User: The target is an EthD domain-containing protein: MRRRSFWIARIGVCEPAELDRFWLQHYCPEVIAVEASRYPSTQGIAATLGDQSEVLPVPIPLDCTDGFNEAYFGRPEMLLNPEARRACSAWAFVDDAAIQRFENDLSRDIKFGRWDERFGHFRTEPLFLGSLKLIVGR
The starting nanobody, numbered sequentially along its chain: EVQLVESGGGVVQPGRSLRLSCAASGFTFSDYPMHWVRQAPGKGLEWIGNINEDGTSNYNPSLKSLVTISRDDSTNTLYLQMNSLRAEDTAIYYCARISYNPGEGSYWGKGTLVTVSS

Predicted complex (target, then binder):
Amino acid sequence: MRRRSFWIARIGVCEPAELDRFWLQHYCPEVIAVEASRYPSTQGIAATLGDQSEVLPVPIPLDCTDGFNEAYFGRPEMLLNPEARRACSAWAFVDDAAIQRFENDLSRDIKFGRWDERFGHFRTEPLFLGSLKLIVGR
Amino acid sequence: EVQLVESGGGVVQPGRSLRLSCAASGFTFSDYPMHWVRQAPGKGLEWIGNINEDGTSNYNPSLKSLVTISRDDSTNTLYLQMNSLRAEDTAIYYCARISYNPGEGSYWGKGTLVTVSS
């Protein structure tokens, strides 16, 4: 019991500067902008924790059961489901017209194979290294 | 209050196997994916893998053949089986409930030290 843990604080965040790398940016830049505006940068958070903080990029499994946008990196059809979007709080700040455009564009691209032509490799990718970071201060 | 307590660490010879346990309390264990993370001396954090509520698991590709994650929801216990241990597997091992939603908290244990040495 004499050895201390290296962990004083643990914070999970999405890196705002990396959110627009996700294919969702091509279909709904509005929701990406909402997410990016809601989080400080991981560098900024690490600075407040001191020089002994560490950043863990957290891989997202294809079969991730948590409800957030990057969880669906290989399952684009899930983002056409309003209940799945409701679990992702940023969608509440996107107006109905943008949501309707998103649904129309994505459903059309899935139906006609354009999503799969460009992004279909994600359907079988076991892990996605997205914007999710865990920041740990000592 | 969420608590995660790792156990089963210690000194072990190279080539041996070891099973770590993580006792969970303060939440409905069966409702959450669970994770293992490690940190070797002087190194950064390394994600080992996770196990979903339904028992399916995902692994860091560099460790996939060496580790198995399991869960027992009747005892609120997460397990990490490690095989063919090597000196580079010396690390503090943490179990975690990691939230992918940035507004929600993540929870970590204090860790258990595994030392692989002859």

Reply: All structures and binding outcomes here are computed predictions, with no experiments behind them.

User: Evaluate how N58F affects this binder compared with the starting sequence.

Reply: N58, in CDR2, rests against the target's P61 and hydrogen-bonds to its D63. The mutant is predicted to underperform, so N58 stays. No reliable bound arrangement emerges, possibly because a phenylalanine side chain cannot donate that hydrogen bond.

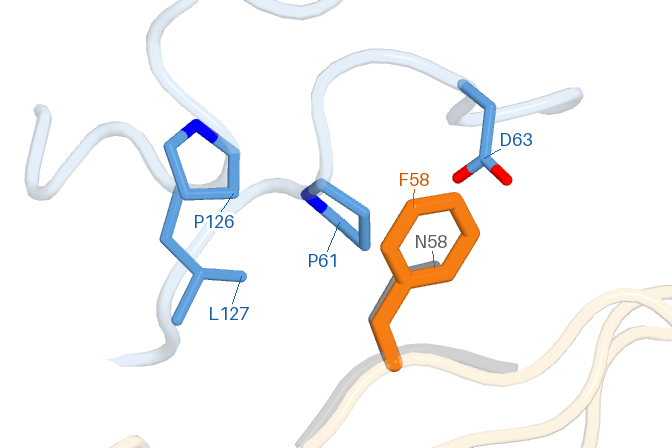
N58F laid onto the starting pose, with the old side chain gray, the new one orange, and target residues including P61 and D63 blue. Throughout, dashed lines are the polar contacts of just the one model drawn; the description keeps to bonds found in a majority of the models.

User: Identify the impact of Y100M on binding strength.

Reply: Y100, in CDR3, lies among the target's V58, I60, P61, C64, D66, F68 and L132. Predicted binding strength increases, and Y100M enters the parent sequence. M100 touches target P61, D66, F68 and L132 and makes a backbone hydrogen bond to D66, while binder P102 gains contact with F68. A flexible chain may settle into this largely hydrophobic patch more easily than a rigid ring.

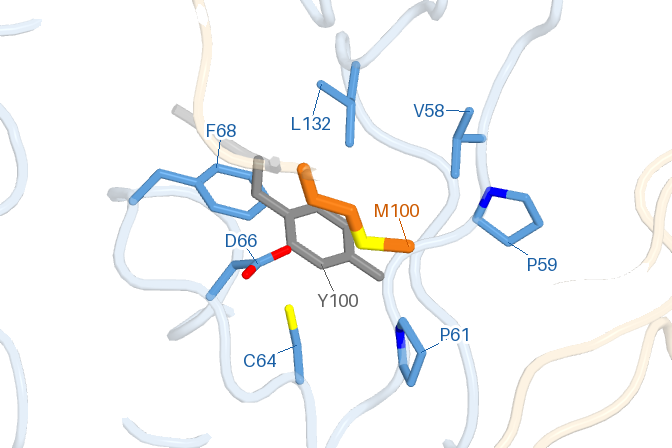
Y100M among target P61, D66, F68 and L132.

User: So if I introduce P33R, does binding go down? That CDR1 proline only grazes the target's T65.

Reply: Yes, predicted binding drops sharply. The mutant cannot be placed on the target with confidence. Arginine may need more room than this position offers.

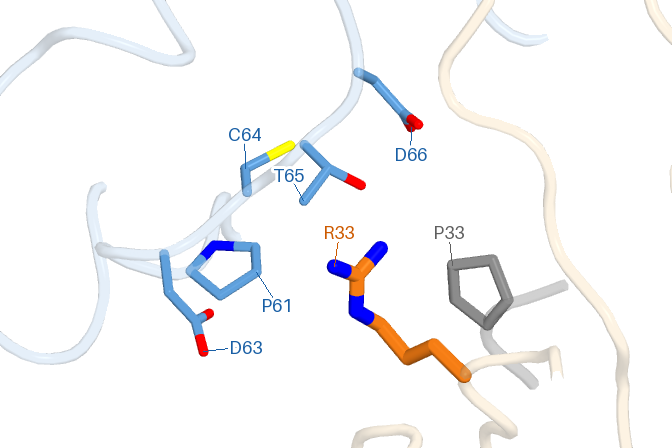
P33R near target D63, T65 and D66.

User: M100 sits against the target's P61, D66, F68 and L132. Is my colleague right that M100S binds more poorly than the parent sequence?

Reply: Yes, it is expected to bind far more poorly. No dependable complex is found. Serine is short and polar, so it probably leaves the hydrophobic patch unfilled.

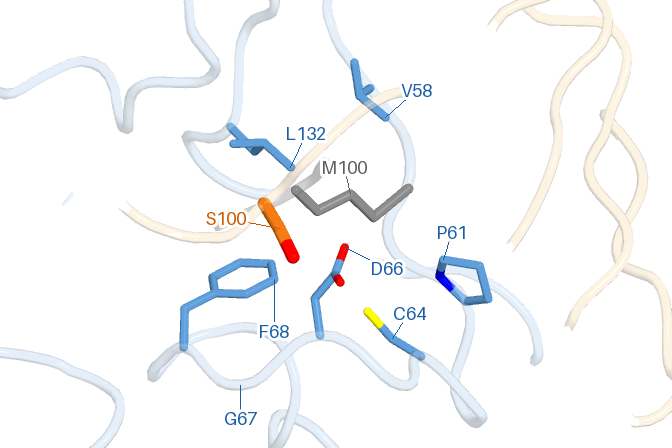
M100S overlaid on the parent pose, with target P61, D66, F68 and L132.

User: How does G105E compare with the parent sequence?

Reply: G105, in CDR3, brushes the target's A9 and R10. The mutant is predicted to outperform the parent sequence, so G105E is carried forward. E105 makes only glancing contact with target R10, so the contacts do not explain the gain, though attraction between their opposite charges could contribute.

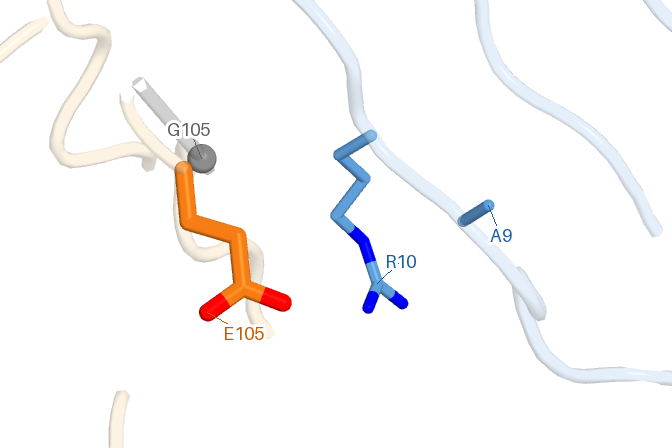
G105E beside target A9 and R10.

User: What does N58W do to binding strength?

Reply: N58 still touches target P61 and hydrogen-bonds to D63. Computed binding strength falls steeply. The mutant has no convincing docked position, and the bulky indole is probably a poor substitute for a small amide next to D63.

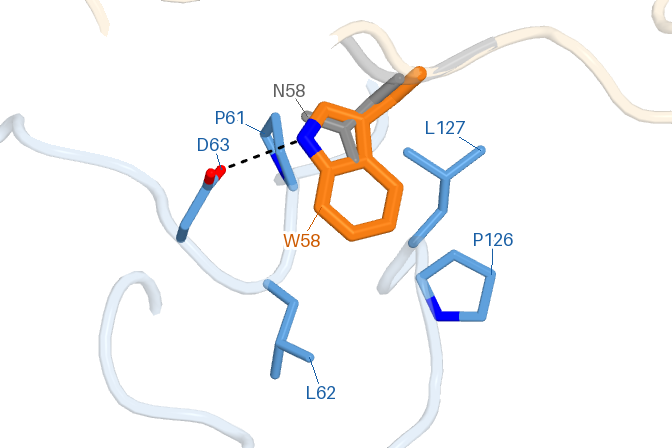
N58W with target P61, L62 and D63.

User: If I introduce P33A, where proline lightly touches target T65, does binding go down?

Reply: No, predicted binding holds about steady, and the parent sequence keeps P33. Alanine makes the same faint contact with T65, suggesting that a compact residue suffices and the proline ring is dispensable.

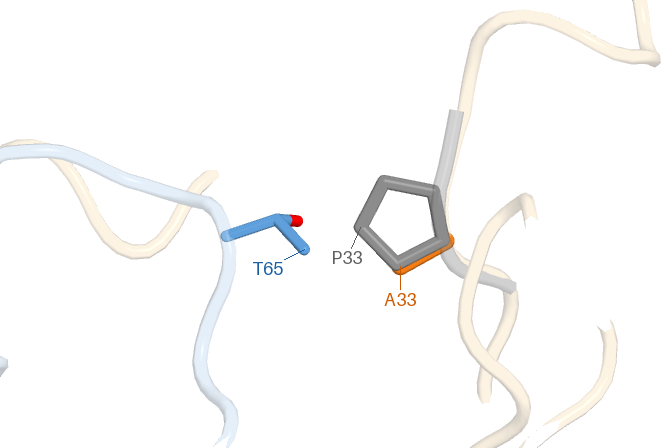
P33A next to target T65.

User: N52, in CDR2, hydrogen-bonds to the target's D63. My colleague thinks N52H weakens binding. Do you agree?

Reply: Yes, the prediction is much weaker binding, with no trustworthy pose. Histidine can form hydrogen bonds, but its larger ring may not present a donor where D63 needs one.

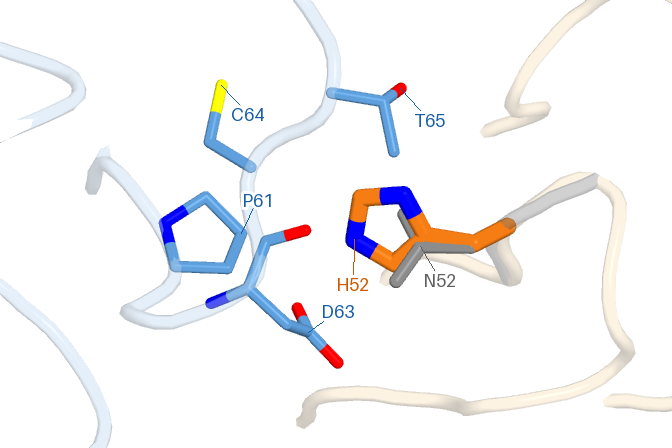
N52H superimposed on the parent pose, near target D63 and T65.

User: Evaluate N58D against the parent sequence.

Reply: N58 lies against target P61, with its hydrogen bond to D63. This mutant is predicted to fall far short, and its placement is uncertain. Aspartate keeps the size but swaps a donor for a negative charge that probably repels D63. All three replacements point to a need for the amide.

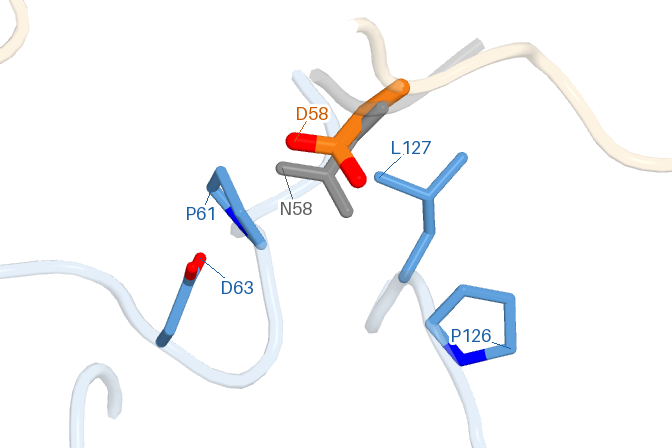
N58D beside target P61 and D63.

User: Identify the effect of P33T on binding.

Reply: P33 has just its marginal contact with target T65. Modelled binding strength decreases greatly, and no clear binding mode emerges. Since alanine is tolerated, threonine's branched, polar side chain may crowd the site or disturb the loop, but the contacts cannot settle this.

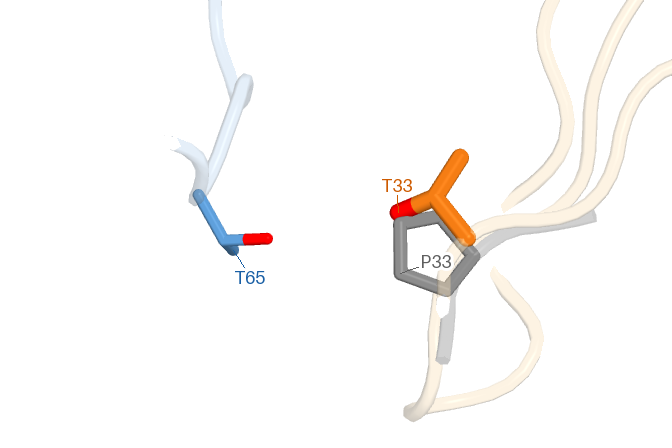
P33T with target T65.

User: Does binding go down with M100F? Methionine contacts target P61, D66, F68 and L132, with a backbone hydrogen bond to D66.

Reply: Yes, it is predicted to drop. F100 keeps that bond and trades target P61 for V58 and C64, but a backbone-to-backbone hydrogen bond between binder G103 and target G12 disappears. The rigid ring may shift the rest of CDR3.

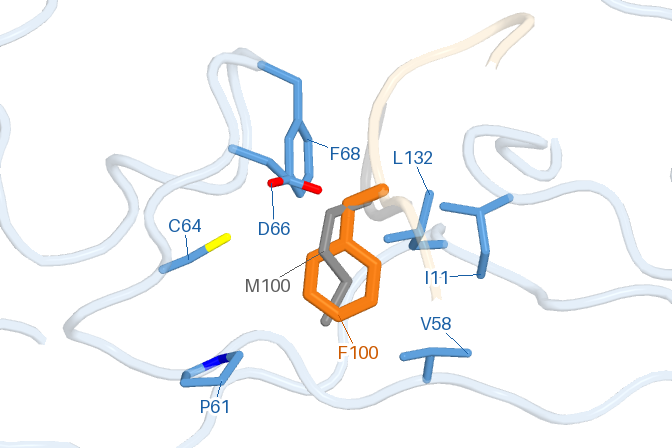
M100F among target V58, C64, D66, F68 and L132.

User: N101, in CDR3, skims the target's D66, G67 and F68. Is N101W a poorer binder, as my colleague suspects?

Reply: Yes, a much poorer one by prediction. W101 hydrogen-bonds to target D66 and presses against D66, G67 and A87. Those added contacts do not explain the loss, though fitting in so large a ring might strain the loop.

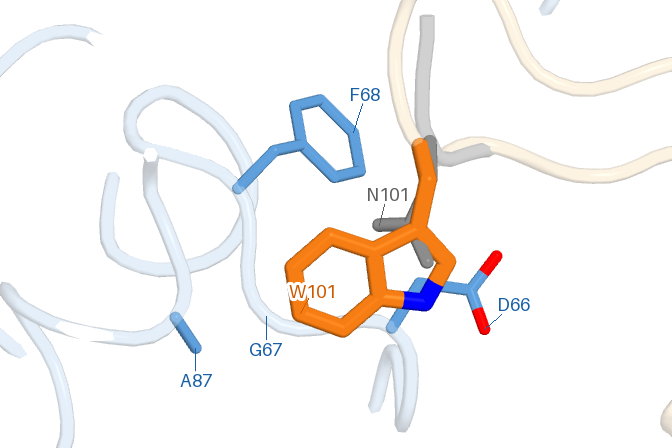
N101W with target D66, G67, F68 and A87.

User: How does N101E measure up to the parent sequence?

Reply: N101 has only light contact with target D66, G67 and F68. The mutant is expected to underperform by a wide margin. E101 hardly reaches target G67 and A87, and its negative charge is probably unwelcome near D66.

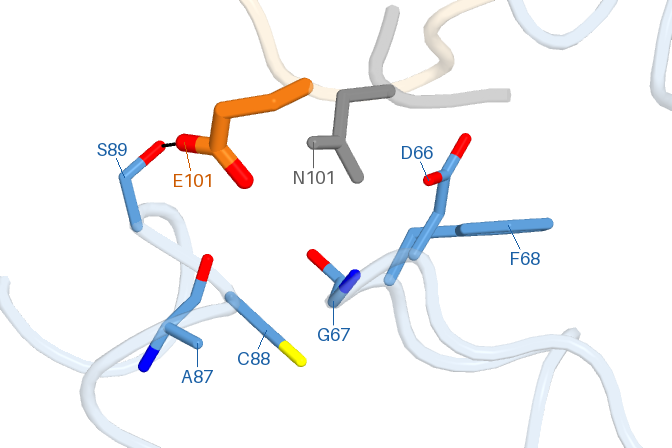
N101E near target D66, G67 and A87.

User: What is the impact of P102L on binding strength?

Reply: P102, in CDR3, nestles against the target's Y39 and F68. Predicted binding strength decreases. Leucine keeps Y39 but loses F68. Proline's compact ring may suit both aromatic residues while also holding the loop in shape.

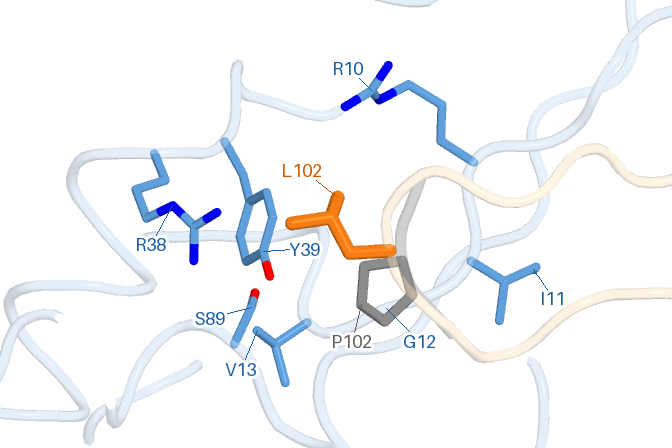
P102L with target G12, V13, R38 and Y39.

User: So if I introduce M100W, replacing the methionine against target P61, D66, F68 and L132, does binding fall?

Reply: Yes, computed binding falls a long way. W100 touches target V58, D66, F68 and L132, but loses P61 and the backbone hydrogen bond to D66. The bond between binder G103 and target G12 also goes. The larger ring probably displaces the loop more than phenylalanine does.

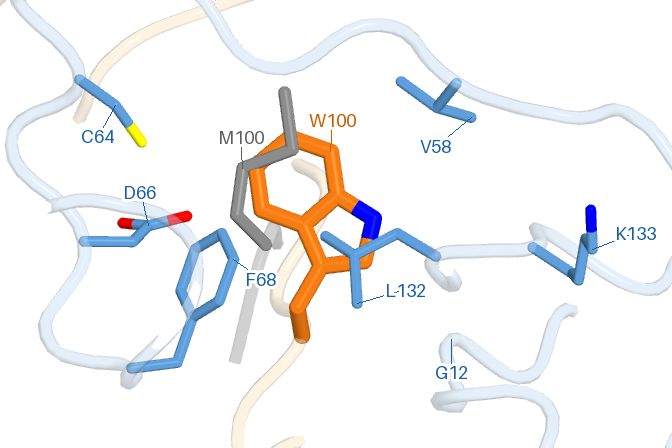
M100W among target V58, D66, F68 and L132.

User: My colleague expects weaker binding from N101K, where asparagine just brushes target D66, G67 and F68. What is your opinion?

Reply: It is predicted to bind more strongly, and N101K joins the parent sequence. K101 lies along target D66 and G67 and hydrogen-bonds to the backbone of A87, while binder W108 gains contact with target W7. A slender, positive side chain plausibly suits the space beside D66 better than bulky tryptophan or negative glutamate.

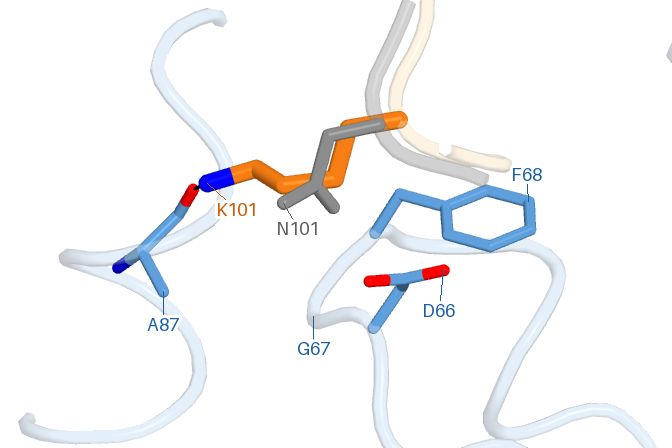
N101K beside target D66, G67, F68 and A87.

User: Evaluate M100F now that the parent sequence carries K101.

Reply: M100 now contacts target V58, P61, C64, D66, F68 and L132, with its backbone hydrogen bond to D66. The mutant is predicted to underperform, so methionine stays. F100 retains all of these and adds target I60, but binder Y94 and W108 both lose contact with target W7. The ring may fit locally at the cost of framework packing elsewhere.

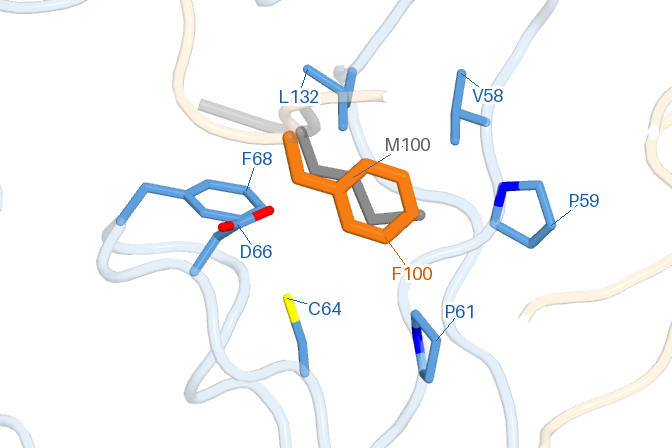
M100F in the K101 background, with target V58, P61, C64, D66, F68 and L132.

User: Which design comes out best overall?

Reply: Y100M+G105E+N101K is predicted to bind far better than the starting nanobody, with moderate confidence in the modelled interface.

Its sequence is: EVQLVESGGGVVQPGRSLRLSCAASGFTFSDYPMHWVRQAPGKGLEWIGNINEDGTSNYNPSLKSLVTISRDDSTNTLYLQMNSLRAEDTAIYYCARISMKPGEESYWGKGTLVTVSS

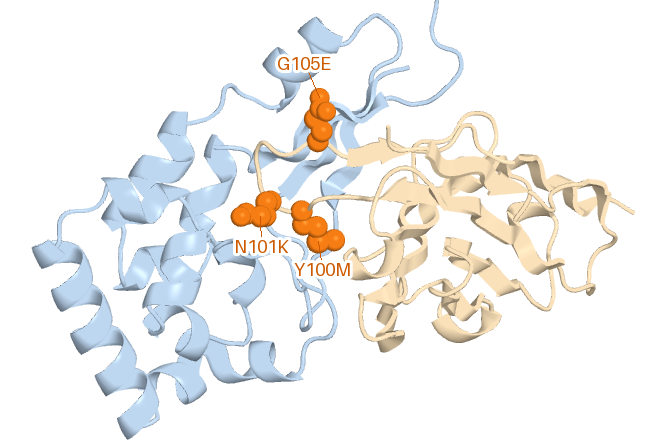
The whole final complex, with the target pale blue, the binder pale orange and the side chains of Y100M+G105E+N101K as orange spheres.

User: What does this target want from a binder?

Reply: The predictions favor a CDR3 with flexible, hydrophobic methionine at 100 for the target's patch around P61, F68 and L132, lysine at 101 beside its D66, and proline at 102 against its Y39 and F68. Binder G103 adds a backbone bond to target G12, and glutamate is preferred to glycine at 105, near target R10.

In CDR2, they favor small, neutral hydrogen-bond donors, with N52 and N58 both engaging target D63. Binder E53 also bonds to target T65. In CDR1, position 33 does best with proline or alanine.

The framework carries much of the remaining modelled interface, although no mutant probes it. Binder V37 and L45 cover target L56, binder W47 meets target P59 and L127, binder Y94 and W108 meet target W7, and binder Q39 hydrogen-bonds to target E54 and R138.

On the binder, the predictions argue against aromatic rings or serine at 100, tryptophan or glutamate at 101, leucine at 102, histidine at 52, aromatic rings or aspartate at 58, and arginine or threonine at 33. Extra local contacts from a larger side chain are not enough, particularly when backbone bonds or framework packing are lost elsewhere.